# Fitting a nanobody to the helices of FliT

A helical surface that mixes charged, polar and nonpolar side chains sets a binder several tasks at once. It must cover the nonpolar patches, complement the charges and replace the hydrogen bonds that polar groups give up as water leaves. Here the surface belongs to the flagellar protein FliT from Enterobacter, and the binder is a nanobody. All structures and outcomes below are computed predictions, not measurements, and real binding may differ.

Target sequence: MADKLTRQIALMLQSNERLQQLADEEAWEYFNEEVAAYARGMQALCEFNLSPLAEDVRAQLAQLLAQDERLRQRMSVRLGHLSNNISALLKSNASAQAYHTV

Starting nanobody: QVQLQESGGGLVQAGGSLRLSCAASGRTDSDSAMGWFRQAPGKEREFVATIRAKTSSRYYTDSVKGRFTISRDNAKNTVYLQMNSLKPDDTAVYYCAAGDGEGWFFFYEEDFDYWGQGTQVTVSS

Residues are numbered sequentially along each chain, not by an antibody scheme. In the starting model, the binder's CDR2 loop meets a polar region around target Arg18, Glu33 and Glu34, while CDR3 lays aromatic rings against target Gln8, Leu11 and Arg40. Each candidate is made from, and compared with, the best design so far, called the reference.

## CDR2 and the acidic patch

Consider Y59D, which is predicted to hurt binding severely. Binder Tyr59 rests against target Gln14 and Ser15 and hydrogen-bonds to target Glu34. With aspartate, no reliable bound arrangement emerges. The shorter side chain probably forfeits those contacts while bringing a negative charge toward the glutamate.

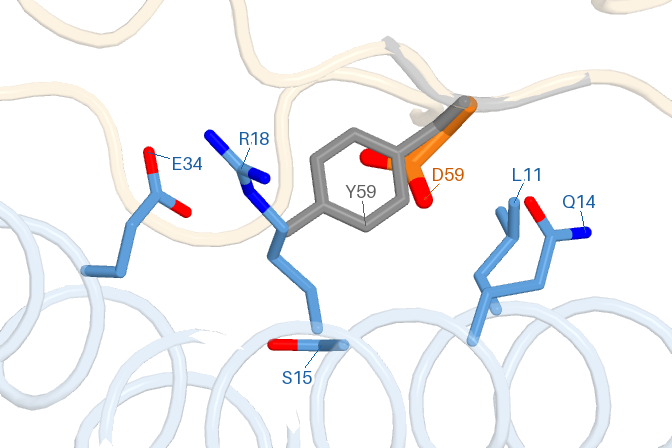
Y59D overlaid on the reference pose near target Gln14, Ser15 and Glu34, with the old side chain gray, the new one orange and target residues blue. Here and below, any dashes link polar atoms that lie close in one sampled model; the description keeps to bonds found in a majority of the models.

Together, K54R, T55S and E110D render the binder about as potent as before in the prediction. Binder Lys54 lies against target Glu33, whereas arginine forms a salt bridge with target Glu29. Binder Ser55 keeps threonine's hydrogen bonds to target Arg18 and Glu34 but packs less extensively, and binder position 110 loses a glancing contact with target Lys4. Gains and losses may cancel, and the reference stands.

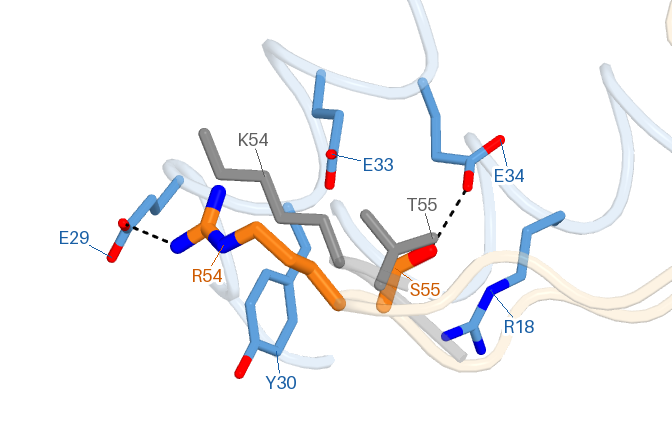
T55S and K54R beside target Arg18, Glu29, Tyr30, Glu33 and Glu34.

## Both ends of the site, from target Leu11 to Glu29

F107W: predicted binding improves over the reference. Binder Phe107 contacts target Leu11. Tryptophan keeps that contact, extends to target Met12 and hydrogen-bonds to target Gln8. Its larger ring carries an NH donor, which plausibly suits a nonpolar patch bordered by an amide. This candidate becomes the reference.

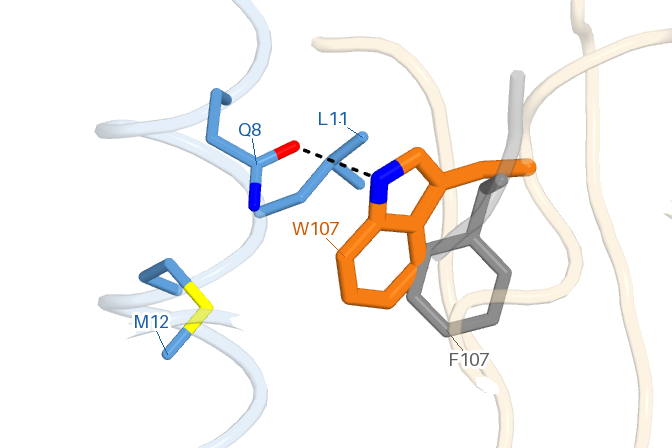
F107W beside target Gln8, Leu11 and Met12.

Introduce K54R, T55S and E102S, and what you get is an improvement in modelled binding. In the reference, binder Lys54 now forms a salt bridge with target Glu33; arginine's broad guanidinium group engages target Glu29 as well. Binder Ser55 preserves threonine's hydrogen bonds, and binder position 102 has no persistent contact before or after. The added charge pairing may help, but K54R and T55S brought no net gain in their earlier combination, so no single edit can take the credit. All three are carried forward with F107W.

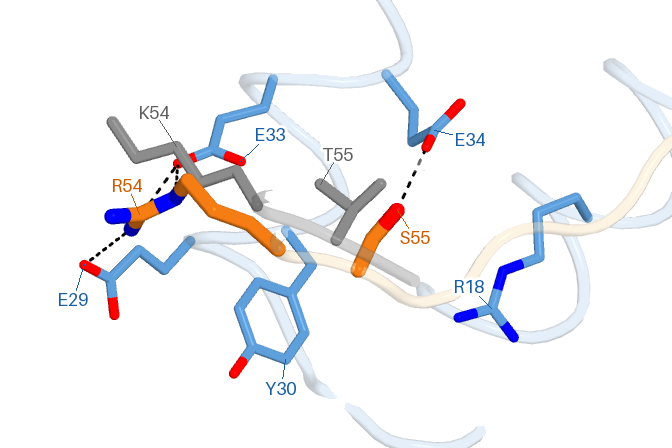
T55S and K54R among target Arg18, Glu29, Tyr30, Glu33 and Glu34.

## The aromatic residues of CDR3

W104F leaves the nanobody a weaker binder in the model. Binder Trp104 lies against target Ala36 and Arg40, and phenylalanine keeps both while adding target Ala37, so local contacts do not explain the decline. Farther off, binder Trp107 gains contact with target Ser15 but loses its hydrogen bond to target Gln8, which may contribute. The edit is dropped.

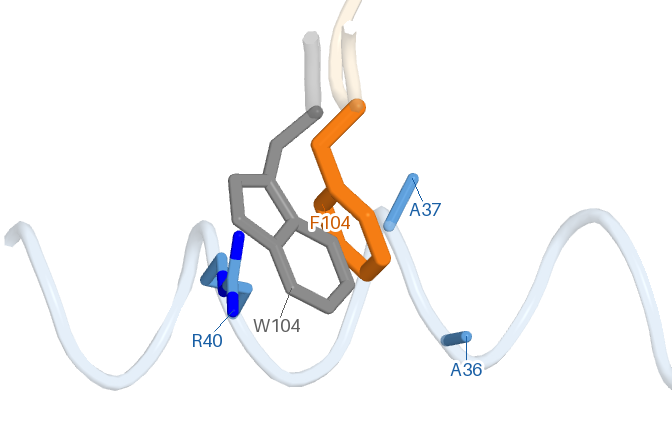
W104F beside target Ala36, Ala37 and Arg40.

Consider S32Y, R58T and W104F together. They are predicted to hurt binding. Binder position 32 remains without a lasting contact, and binder position 58 still only grazes target Gln14. Binder Phe104 keeps tryptophan's contact with target Arg40 but loses target Ala36. The result agrees with W104F alone, although the other edits may share the cost.

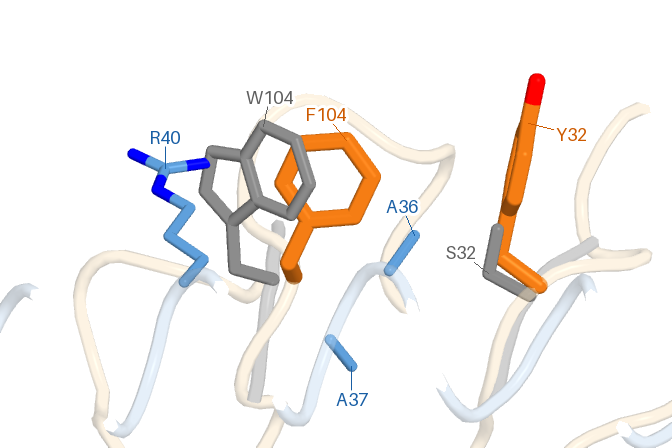
W104F and S32Y, shown with target Ala36, Ala37 and Arg40.

F106L renders the binder less potent in the prediction. Neither side chain holds a consistent contact with FliT, so any explanation is indirect. Binder Phe105 gains contact with target Ala44, while binder Arg54 loses packing against target Glu33. The original ring may help to shape CDR3, but the contacts do not establish this.

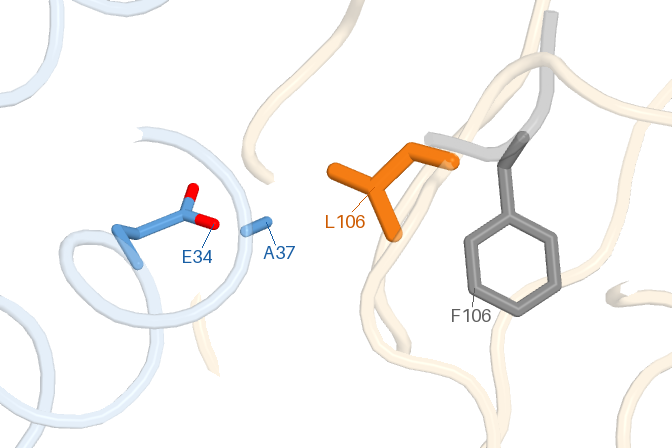
F106L, shown with target Glu34 and Ala37.

Y108R: predicted binding deteriorates sharply against the reference. Binder Tyr108 hydrogen-bonds to target Gln8, whereas arginine finds no stable partner. Binder Trp104 also loses target Ala36, and binder Phe105 loses target Arg40. A positive charge near target Lys4 and Arg7 may be repelled, unsettling the loop.

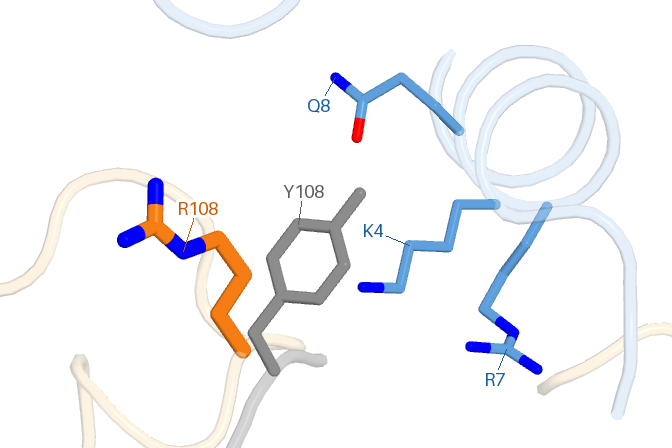
Y108R near target Lys4, Arg7 and Gln8.

Introduce W107F, and the result is a decline in expected binding. Phenylalanine retains target Leu11 but gives up the contact with target Met12 and the hydrogen bond to target Gln8. This reversal supports the value of the indole ring even after the later edits, and binder Trp107 stays.

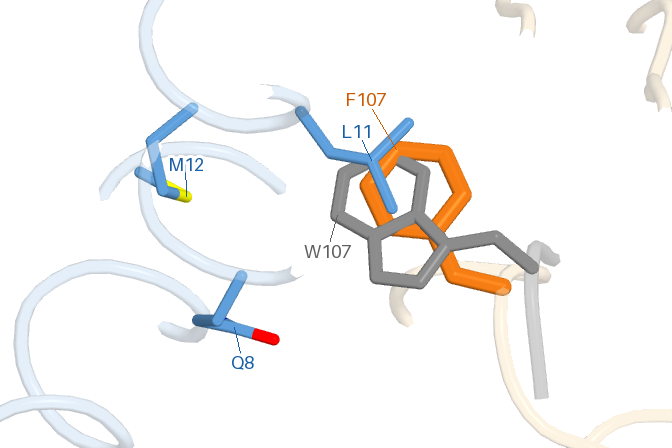
W107F beside target Gln8, Leu11 and Met12.

A33S, R52I and W104F leave the nanobody a weaker predicted binder. Binder Arg52 forms a salt bridge with target Glu34, which uncharged isoleucine scarcely reaches. Binder position 104 trades target Arg40 for Ala37, binder Phe105 loses target Gly41, and binder position 33 stays unengaged. New contacts elsewhere, including a salt bridge from binder Glu44 to target Lys4, do not compensate. Losing the arginine is a plausible cost, but W104F is unfavorable by itself, so the effects cannot be separated.

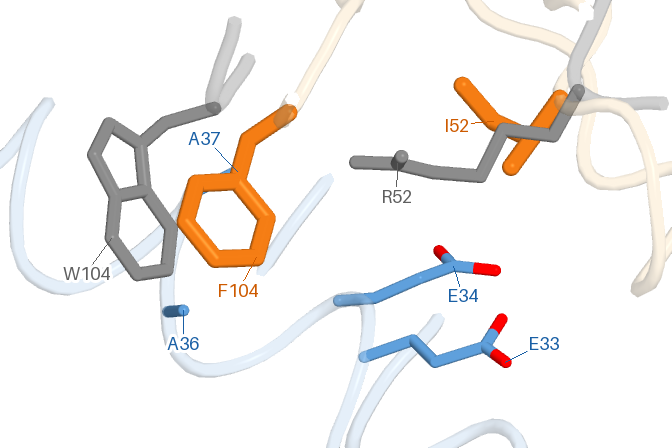
W104F and R52I near target Glu33, Glu34, Ala36 and Ala37, with the reference overlaid on the candidate's pose.

## Around target Arg18, Glu34 and Arg40

Now take S55N, S56Q and S57K, which are predicted to hurt binding greatly. Binder Ser55 and Ser57 each hydrogen-bond to target Arg18 and Glu34, while binder Ser56 just brushes that arginine. The candidate cannot be placed on FliT with confidence. Larger side chains may crowd this network, and lysine brings a positive charge near target Arg18, but no one cause is isolated.

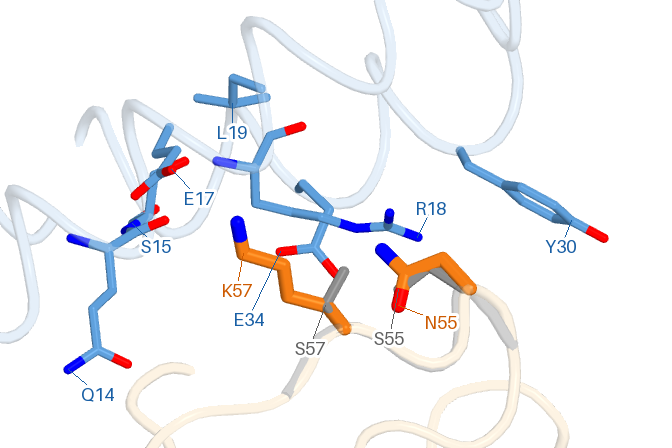
S57K and S55N overlaid on the reference pose near target Gln14, Arg18, Tyr30 and Glu34.

S32Y, F105P and F106L render the binder neither clearly more nor less potent in the model. Binder Phe105 covers target Arg40 and Gly41, and proline keeps only the arginine; binder positions 32 and 106 remain unengaged. Binder Gly103 gains backbone hydrogen bonds with target Ala37 and Arg40, and binder Ser102 bonds to target Glu33. Meanwhile, binder Arg54 lets go of target Glu33, and binder Ser55 loses its hydrogen bond to target Glu34. Gains in CDR3 seem to offset losses in CDR2, and the reference is kept.

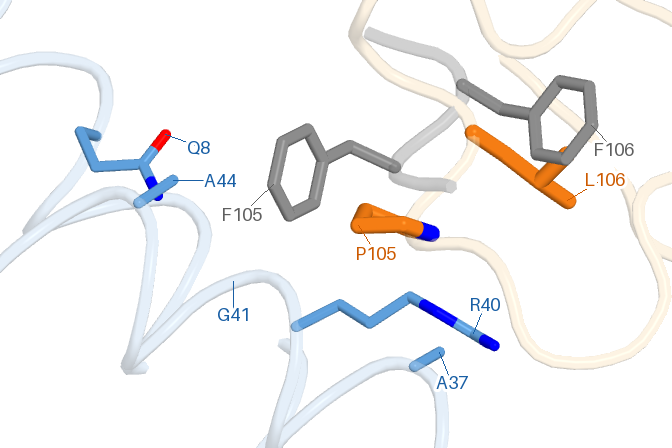
F105P and F106L, shown with target Ala37, Arg40, Gly41 and Ala44.

S55L: computed binding falls far below the reference. Binder Ser55 sits against target Tyr30 and Glu34, hydrogen-bonding to the glutamate and, through its backbone, to target Arg18. Leucine yields no dependable complex. A bulky side chain without a hydroxyl probably fits poorly in this close, polar space.

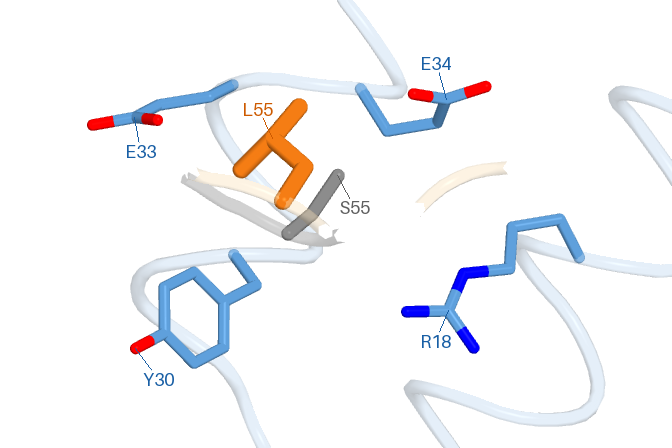
S55L among target Arg18, Tyr30, Glu33 and Glu34.

Introduce D31L, F105P and E110D, and there is no appreciable shift in predicted binding. Binder positions 31 and 110 have no lasting contact in either form, while binder position 105 moves from target Arg40 and Gly41 to Ala37. Other contacts rearrange: binder Trp104 trades target Ala36 for Glu33, and binder Trp107 reaches target Ser15 but loses its bond to target Gln8. That hydrogen bond alone therefore seems not to decide the outcome. These edits are not adopted.

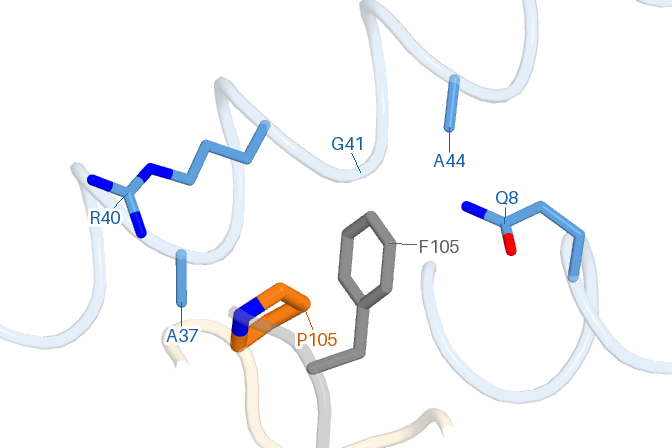
F105P near target Ala37, Arg40, Gly41 and Ala44.

S55G leaves the nanobody a much weaker binder in the prediction. Glycine keeps the backbone hydrogen bond to target Arg18 but loses serine's contacts with target Tyr30 and Glu34, and binder Ser57 no longer packs against target Arg18. Small size is evidently not enough. Read alongside leucine and threonine, this suggests a need for a compact side chain with a hydroxyl; glycine may also loosen the loop.

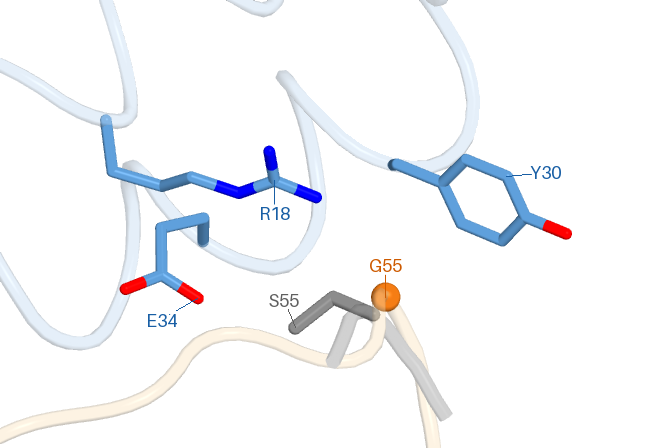
S55G beside target Arg18, Tyr30 and Glu34.

Consider W104T, which makes little difference to expected binding. Threonine keeps contact with target Arg40 and exchanges target Ala36 for Ala37, while binder Arg54 loses packing against target Glu33. A large ring thus appears dispensable here, although the contacts do not settle why threonine is tolerated and phenylalanine is not. The reference keeps Trp104.

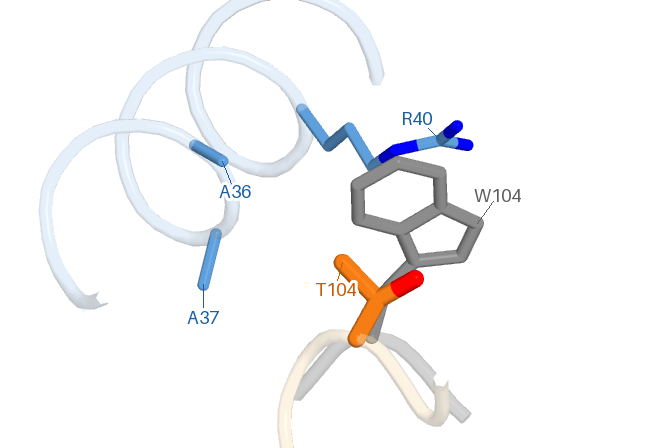
W104T beside target Ala36, Ala37 and Arg40.

S57T renders the binder less potent in the model. Binder Ser57 hydrogen-bonds to target Arg18 and Glu34, whereas threonine bonds to the arginine and merely presses against the glutamate. Binder Ser55 also loses its bond to target Glu34, though binder Tyr59 gains one to target Ser15. The added methyl group probably disturbs the geometry around the carboxylate.

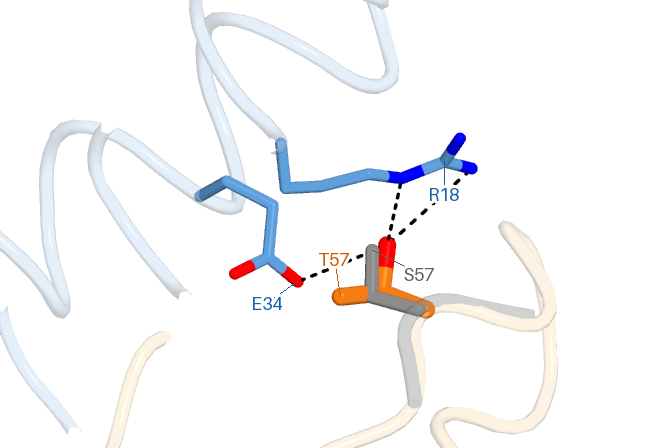
S57T beside target Arg18 and Glu34.

Y59H: predicted binding deteriorates steeply against the reference. Binder Tyr59 lies along target Gln14 and Ser15 and bonds to target Glu34, but histidine gives no trustworthy placement. Since aspartate fares similarly, negative charge is unlikely to be the whole explanation. The position seems to need tyrosine's combination of a broad ring and a far-reaching hydroxyl.

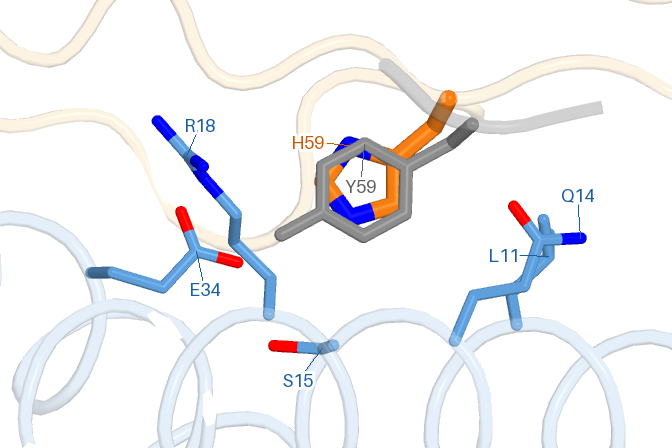
Y59H near target Leu11, Gln14, Ser15, Arg18 and Glu34.

## The interface as a whole

The best design carries K54R, T55S, E102S and F107W. It is predicted to bind far better than the starting nanobody, and its interface is modelled with moderate confidence.

Final nanobody: QVQLQESGGGLVQAGGSLRLSCAASGRTDSDSAMGWFRQAPGKEREFVATIRARSSSRYYTDSVKGRFTISRDNAKNTVYLQMNSLKPDDTAVYYCAAGDGSGWFFWYEEDFDYWGQGTQVTVSS

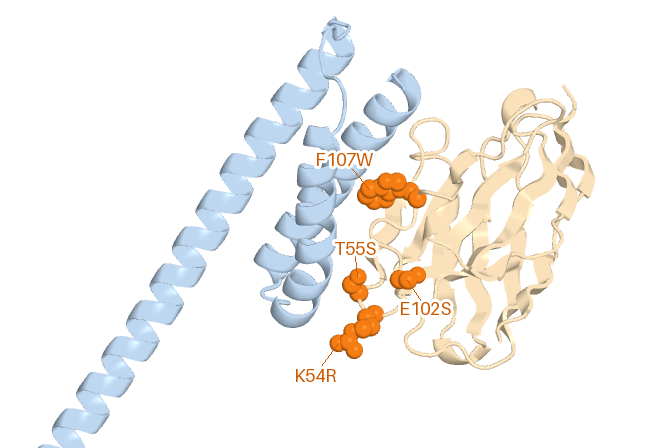
The whole final complex, with the target pale blue, the binder pale orange and the side chains that differ from the start as orange spheres.

The predictions favor a closely fitted polar network around target Arg18 and Glu34, built from a small hydroxyl side chain at binder position 55, serine at 57 and tyrosine at 59. Binder Arg52 and Arg54 complement the target's glutamates, although neither is tested alone. Around target Gln8, Leu11 and Met12, the favored binder residues are Trp107 and Tyr108, aromatic side chains that can also donate hydrogen bonds.

There is more latitude near target Arg40, where the binder tolerates threonine at 104 and, alongside other edits, proline at 105. The binder changes that the predictions disfavor are leucine or glycine at 55, added bulk at 57, shorter side chains at 59, phenylalanine at 104 or 107, and arginine at 108. They also favor keeping binder Phe106, whose replacement is costly even though it has no consistent contact with the target.